# Fitting a minibinder to an HPt domain

The surface at stake was a mostly helical face of an HPt domain-containing protein from Cytophagales, where aromatic and aliphatic side chains lay among charged and polar ones. Across it sat an 87-residue minibinder.

Here is the target: MRTFRMSTDTARRPLFIDFDAYTDGDPEFKKEITDLMIDNLQEMQQVLQIASKQNDLALFQKVCHKIKATLDMLEDKELLEVVAQLKISMADAELVKLLDRLCIDIIASLNESK

And here is the starting binder: SERLEELLHLPIVGYELILQGIEPAKKALRKAGEEFVEEARERPEEFQELMREVAEEGPEDELAQKVAAAGGDLEKVAEVLEEAANA

Co-folded model of the target and the binder:
């Protein structure tokens, strides 16, 4: 059932994070982890572009290690799967494009959840 | 058990948030760690199985590594989780 989320110009990608599990309903805590997650995904996007252009797998692996808490909190299986594949090889240009788009969609959803 | 595994996940993520400067994560980690210890104390065989699994995984998460090093000693695990909440 995807009709409602696809019918507006709002974020089309669901968030799988259980904010209450981490924040116990604290709105300032939710804002802090949301801002962290946005910043981390933006950093991964920037590094993804550099690493894929230079074929520098270690650079991409390093940013993924740095932002591991964000990736784990999001619990987005498609995101995690694409990240895992790109940590092994950056040769697939379609996976690079897919990861960038996933980041865009998740960031939009995070901004709307604030 | 699935319940204990889920309860251990929260302190592990919470610790990484503390390392990134998210101060409110300290209280969340402390609460989650206490909850894990309470459940583990009531389910000692499941706790031992979980600790064996964590040790075999060879986790990269810093707190998970410290928990694995406690060798299945629940009192030591409780100390590790409490110390992590104060980082």
């Amino acid at each position: 059932m995807r009709t409602f989320r696809m019918s507006t110009d709002t974020a089309r990608r669901p968030l799988f994070i259980d904010f209450d599990a981490y924040t116990d309903g604290d709105p300032e805590f939710k804002k802090e982890i949301t801002d962290l997650m946005i910043d981390n995904l933006q950093e991964m996007q920037q590094v993804l572009q550099i690493a894929s252009k230079q074929n520098d797998l270690a650079l991409f692996q390093k940013v993924c290690h740095k932002i591991k808490a964000t990736l784990d909190m999001l619990e987005d299986k498609e995101l995690l799967e694409v990240v895992a594949q790109l940590k092994i090889s950056m040769a697939d240009a379609e996976l690079v494009k897919l990861l960038d788009r996933l980041c865009i969609d998740i960031i939009a959803s995070l901004n709307e959840s604030k | 058990s699935e319940r204990l595994e889920e309860l251990l996940h929260l302190p592990i993520v919470g610790y990484e948030l503390i390392l990134q400067g998210i101060e409110p994560a300290k209280k969340a980690l402390r609460k989650a760690g206490e909850e894990f210890v309470e459940e583990a104390r009531e389910r000692p065989e499941e706790f031992q199985e979980l600790m064996r699994e964590v040790a075999e995984e060879g986790p990269e998460d810093e707190l998970a590594q410290k928990v694995a090093a406690a060798g299945g000693d629940l009192e030591k695990v409780a100390e590790v989780l409490e110390e992590a909440a104060n980082a």

A script chose the replacements, and each mutant was built on the current lead, the best design up to then, and compared with it. Every verdict on binding was a prediction drawn from a modeled interface, so structures and outcomes alike were computed rather than measured.

## The first helix, the loops and their neighbors

Consider L17A+Q20R, both in the binder's first helix. Relative to the starting design, predicted affinity was lowered. L17 had rested against target I33 and M73, and Q20 against target L36. The mutant could not be placed reliably on the target, so it offered no new contacts to read. Alanine may have left a hollow, or arginine may have fitted poorly; the pair could not tell us which.

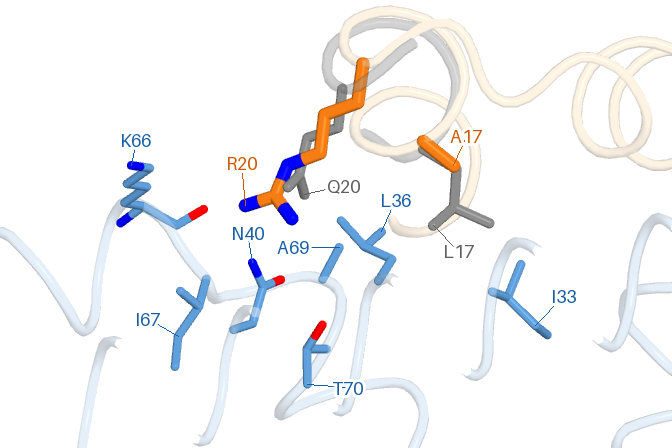
L17A+Q20R is overlaid on the starting pose near target I33, L36 and N40, with old side chains gray, new ones orange and target residues blue. Only one of the repeated predictions is pictured each time, with dashes for its possible hydrogen bonds; the text counts only contacts that most of the models share.

With the loop replacement D61K included, the binder was predicted to underperform the current lead. D61 had formed a salt bridge with target K68, though it also lay near the like-charged target D72. Lysine gave no dependable pose, which suggested that any attraction to D72 failed to repay the lost bridge.

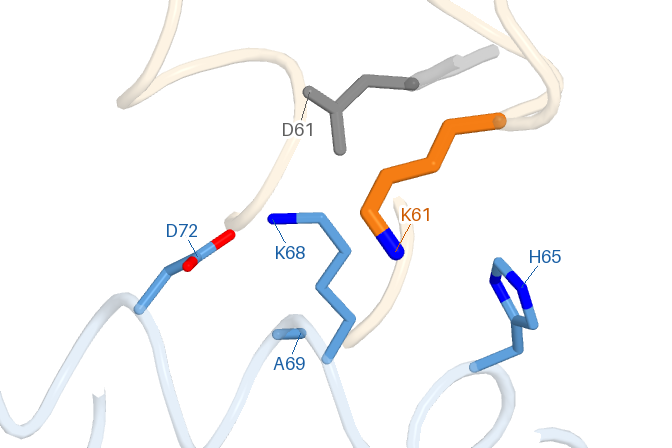
D61K appears beside target H65, K68 and D72.

Computed binding strength for I22R seemed lower than for the current lead. From the loop after the first helix, isoleucine had touched target F29, E32 and L36. Arginine might conceivably have paired with that glutamate, but no clear binding mode emerged. Nonpolar packing probably mattered more here.

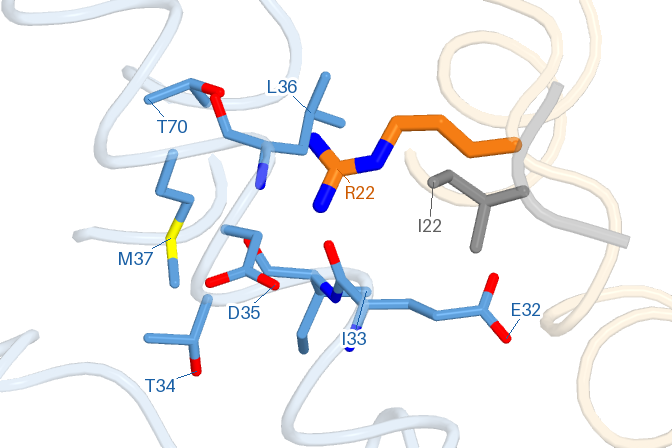
I22R is overlaid on the starting pose near target E32, I33 and L36.

For L17E, the prediction was a far looser binder than the current lead. Leucine's packing against target I33 and M73 gave way to an unsettled complex. A carboxylate pays heavily for leaving water, and those greasy neighbors presumably offered nothing in return.

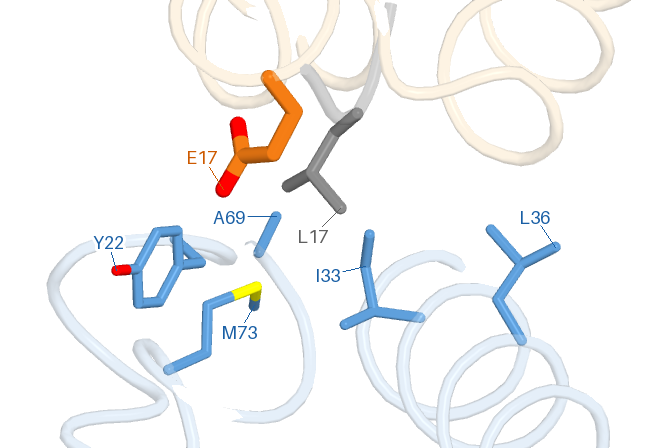
L17E is shown with target I33, L36 and M73.

A25Y, in the second helix, was expected to weaken binding. Alanine's methyl group had lain against target F29, whereas the tyrosine mutant had no trustworthy placement. There may have been too little room for another ring. The starting design remained the current lead.

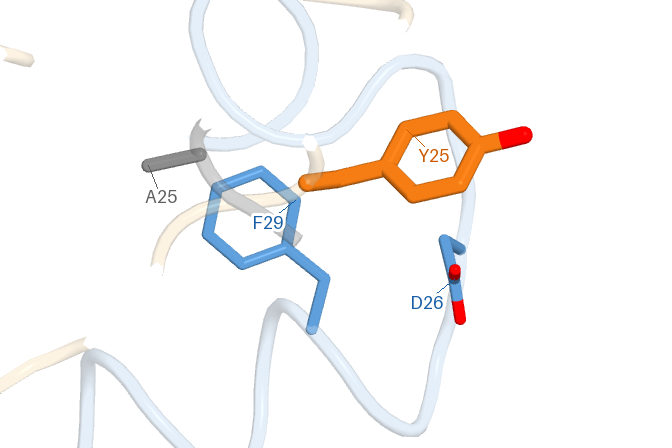
A25Y is overlaid on the starting pose beside target D26 and F29.

## The aromatic patch and its surroundings

The binder with L10I, in the first helix, was predicted to bind more avidly, and it became the current lead. Leucine had contacted target Y22; isoleucine reached both A21 and Y22 on the target. Binder A28 also met target Y22, while binder P24 and A25 lost their packing against target E32 and F29, respectively. Moving the side chain's branch point apparently adjusted the fit while keeping it nonpolar.

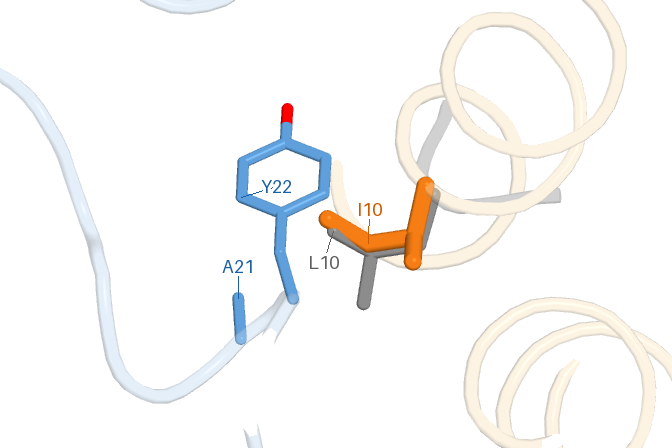
L10I is shown against target A21 and Y22.

Now take Q20M+A25W. Relative to the new lead, modeled affinity fell sharply. Q20 had only grazed target L36, N40, K66 and A69, and A25 had just brushed target F29. The mutant found no convincing pose. Crowding by tryptophan would have echoed the tyrosine result, but the loss of glutamine's polar amide could also have contributed.

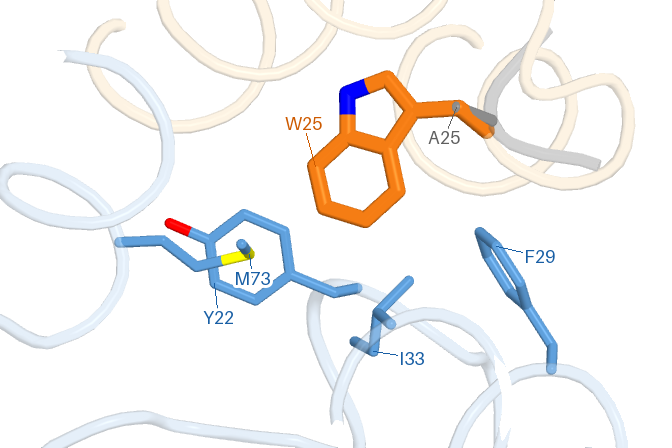
A25W is drawn with target Y22, F29, I33 and M73.

Carrying A25P+E60D, the binder was predicted to fall far short of the current lead. A25 had lightly touched target F29, and loop residue E60 had skimmed target H65, K68 and K87. No reliable complex resulted. Proline lacks a backbone hydrogen-bond donor and may have disturbed the second helix, while aspartate shortened the acid's reach; their effects were inseparable.

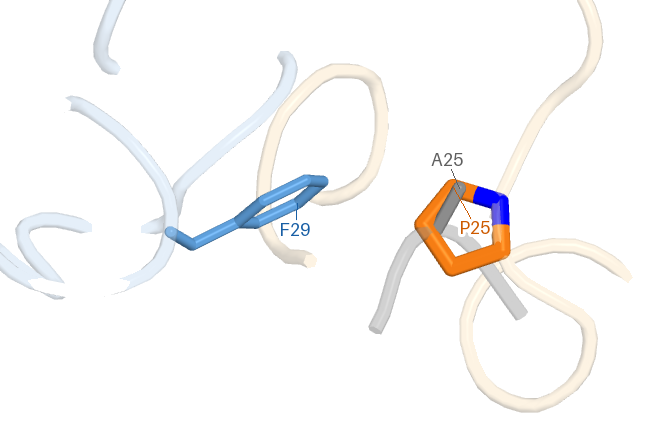
A25P is overlaid on the lead's pose beside target F29.

Predicted binding for G21Y looked much weaker than for the current lead. This loop glycine had made no lasting target contact, and the mutant's placement was uncertain, so contacts did not explain the loss. Perhaps the turn needed glycine's small size or unusual backbone freedom.

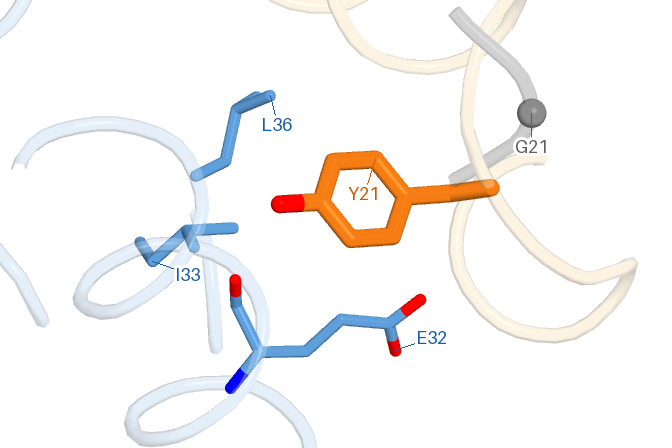
G21Y is overlaid on the lead's pose near target E32, I33 and L36.

D61K came up again, now on the lead carrying L10I, and the computed verdict was a much looser binder. Aspartate had both leaned on target K68 and paired with its charge. Again lysine left the complex unresolved, plausibly because two positive charges now faced each other.

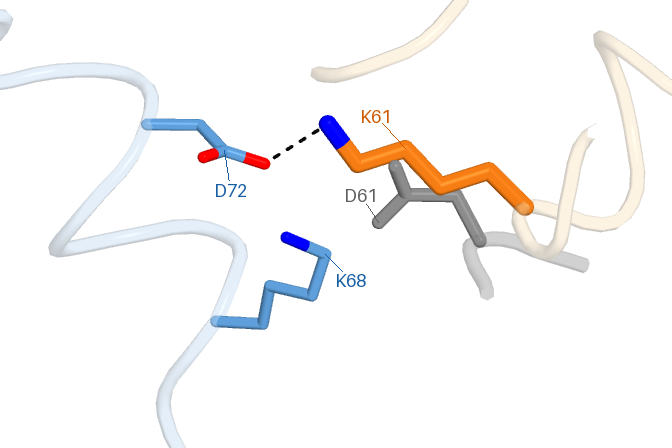
D61K is shown with target K68 and D72.

G14Q, in the first helix, was expected to improve binding greatly. Glycine had made no steady contact, but glutamine formed a hydrogen bond to the backbone of target Y22. Elsewhere, binder L17 gained packing with target I33, binder P24 regained target E32, and binder Q20 hydrogen-bonded to target N40, although binder A28 left target Y22. Glutamine probably supplied a useful anchor, and may also have steadied the helix. It joined L10I in the current lead.

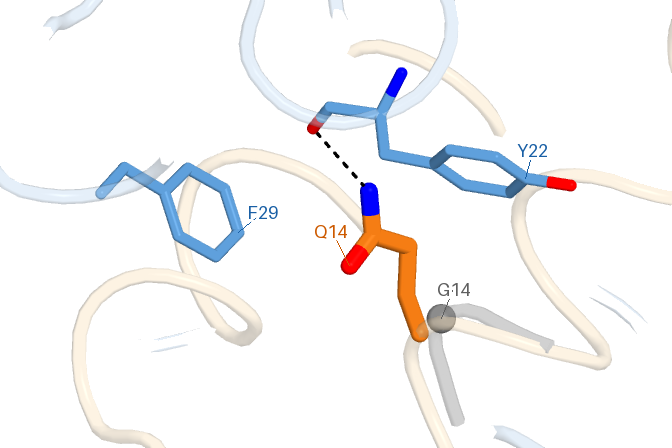
G14Q appears beside target Y22 and F29.

## The core, the rim and the outer helix

The A85V mutant was predicted to bind about as avidly as the current lead. Neither alanine nor valine at this fifth-helix position held any steady contact with the target, which probably explained the indifference. It was not kept.

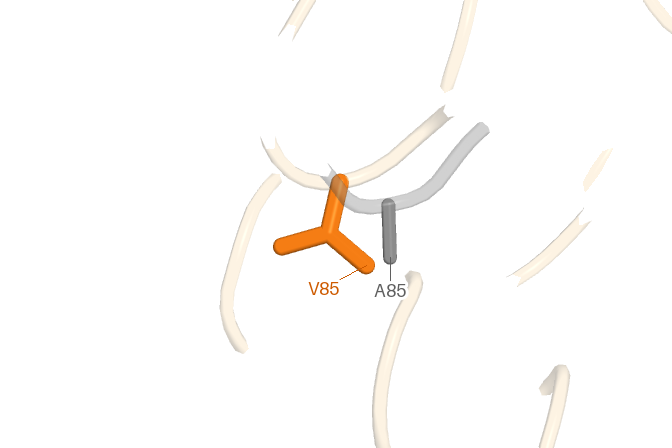
A85V is shown with no target residue close enough to draw.

Consider next L17K. Against the current lead, predicted affinity dropped steeply. Leucine had nestled against target I33 and M73, and with lysine no credible pose remained. Both charge signs had now fared badly here, pointing to the cost of burying any charge in this patch.

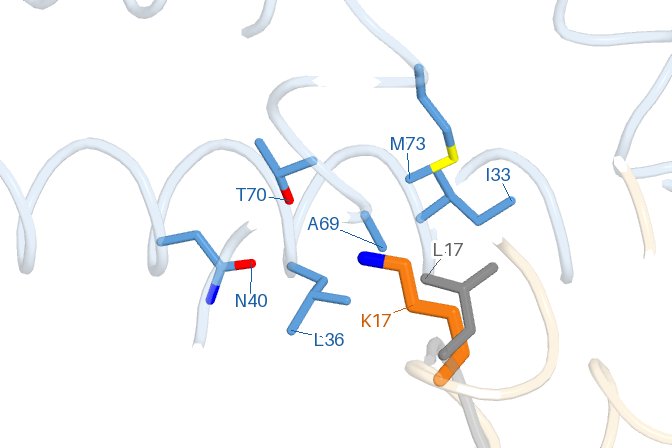
L17K is overlaid on the lead's pose near target I33, L36 and M73.

With I22L+E60K included, the binder was expected to track the current lead closely. Leucine kept the contacts with target F29, E32 and L36 and added target I33. Lysine gave up E60's salt bridge to target K87 and merely grazed target H65, while binder A28 lost target F29. Gains and losses may have canceled, or both may have been small. Neither replacement was carried forward.

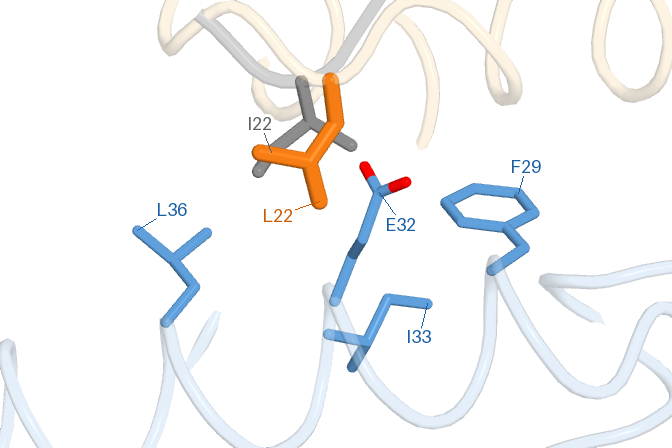
I22L is drawn among target F29, E32, I33 and L36.

Modeled binding strength for L17R+E60L seemed far lower than for the current lead. The mutant removed both the leucine that met target I33 and M73 and the acid that paired with target K87, and its position on the target was doubtful. The earlier charged replacements made arginine the likelier cause, though this pair did not isolate it.

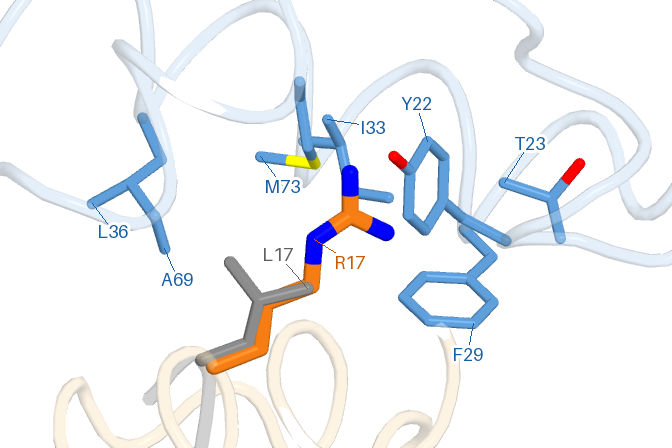
L17R is overlaid on the lead's pose near target F29, I33 and M73.

For E16G+K76E, the prediction was a far tighter binder, and both replacements entered the current lead. In the first helix, E16 had pressed against target A69, which glycine scarcely reached. Position 76, in the fifth helix, had no steady target contact before or after. The gains lay elsewhere: binder L17 met target A69, binder Q20 hydrogen-bonded to the backbone of target K66, and binder E62 hydrogen-bonded to target H65. Removing a side chain may have let the first helix settle closer, but neither replacement could be credited alone.

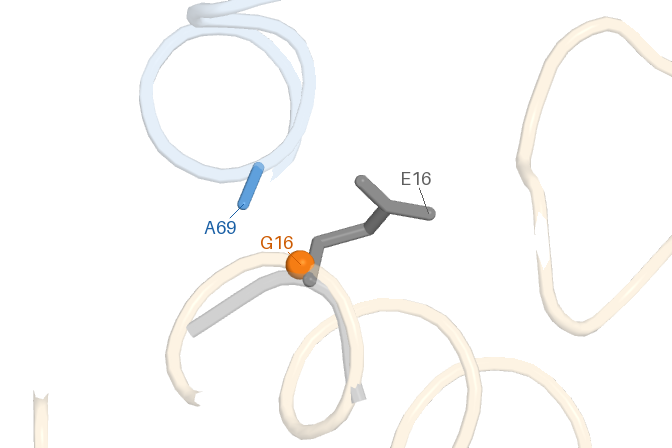
E16G is shown opposite target A69.

H9K, in the first helix, was expected to leave binding about as it was. Histidine's hydrogen bond to target Y22 was exchanged for a salt bridge to target E75. Binder L17 and K31 also picked up packing with target F29 and D24, respectively. It looked like an even trade, and the current lead kept histidine.

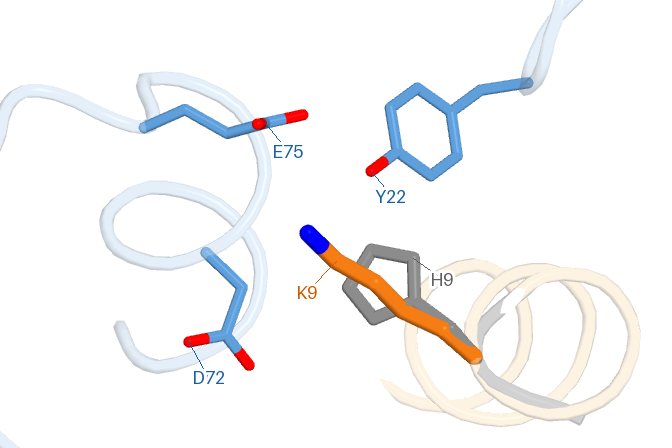
H9K appears with target Y22, D72 and E75.

## The acidic loop

The D61N mutant was predicted to bind less avidly than the current lead. Asparagine resembles aspartate without the charge, and it held no steady target contact. The bridge to target K68 disappeared, as did the links from binder E60 to target K87 and from binder E62 to target H65. The charge had probably helped position this whole stretch.

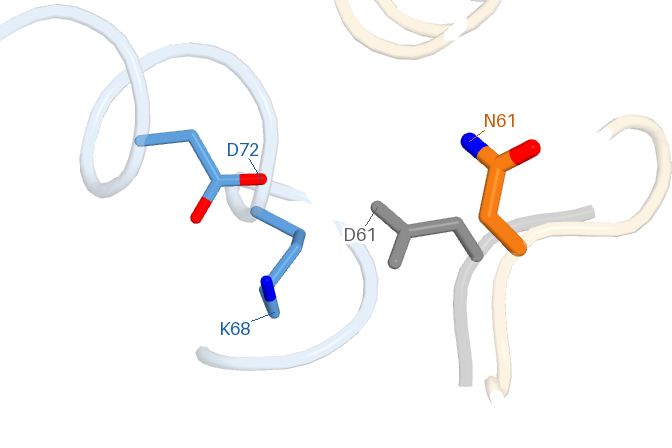
D61N is drawn near target K68 and D72.

Then take D61A. Relative to the current lead, computed affinity was greatly lowered. Alanine lost both the packing and the salt bridge with target K68, and binder E62 lost target H65, although binder H9 gained contact with target D72. This again suggested a need for the acid, but the contacts did not explain why alanine fared worse than asparagine. Aspartate stayed.

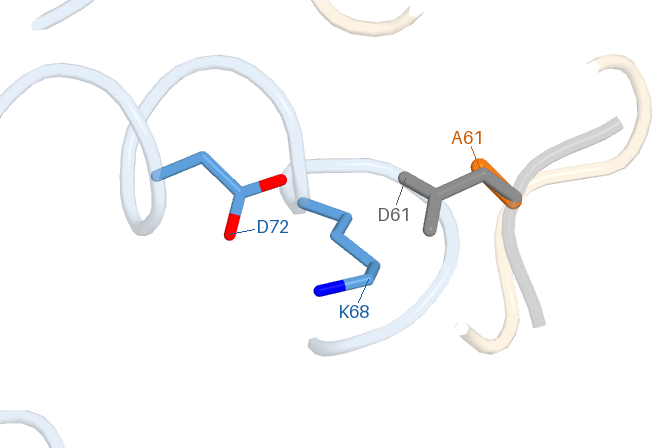
D61A is shown near target K68 and D72.

## The whole interface

The best design overall carried L10I+G14Q+E16G+K76E. Its interface was modeled with confidence, and its predicted binding was far better than at the start.

Here is its sequence: SERLEELLHIPIVQYGLILQGIEPAKKALRKAGEEFVEEARERPEEFQELMREVAEEGPEDELAQKVAAAGGDLEEVAEVLEEAANA

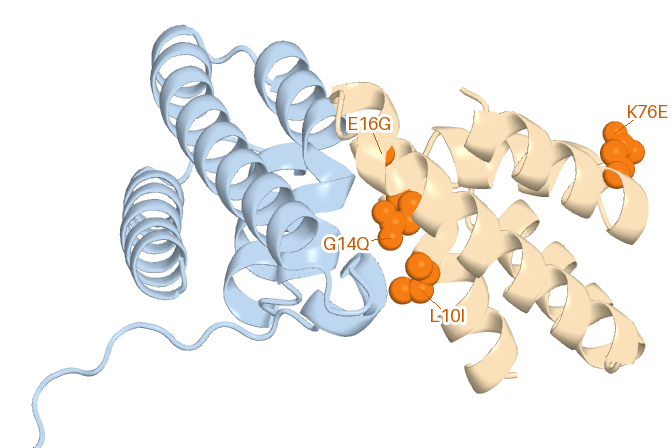
The final complex shows the target in pale blue and the binder in pale orange, with side chains that differ from the start as orange spheres.

So what did this target want? The predictions favored a nonpolar center, with binder I10 and V13 against target Y22, binder L17 against target I33, A69 and M73, and isoleucine, or possibly leucine, at binder position 22 against target F29 and L36.

Around that center, they favored hydrogen-bonding side chains: binder Q14 reaching the backbone of target Y22, and binder Q20 reaching target N40 and the K66 backbone. Glycine at binder position 16 was favored together with E76. At the rim, they preferred an acid at binder position 61 facing target K68, while binder position 9 accepted histidine or lysine.

What they disfavored in the binder was charge at 17, arginine at 22, tyrosine in place of G21, bulky rings and perhaps proline at 25, and every tested loss of the negative charge at 61.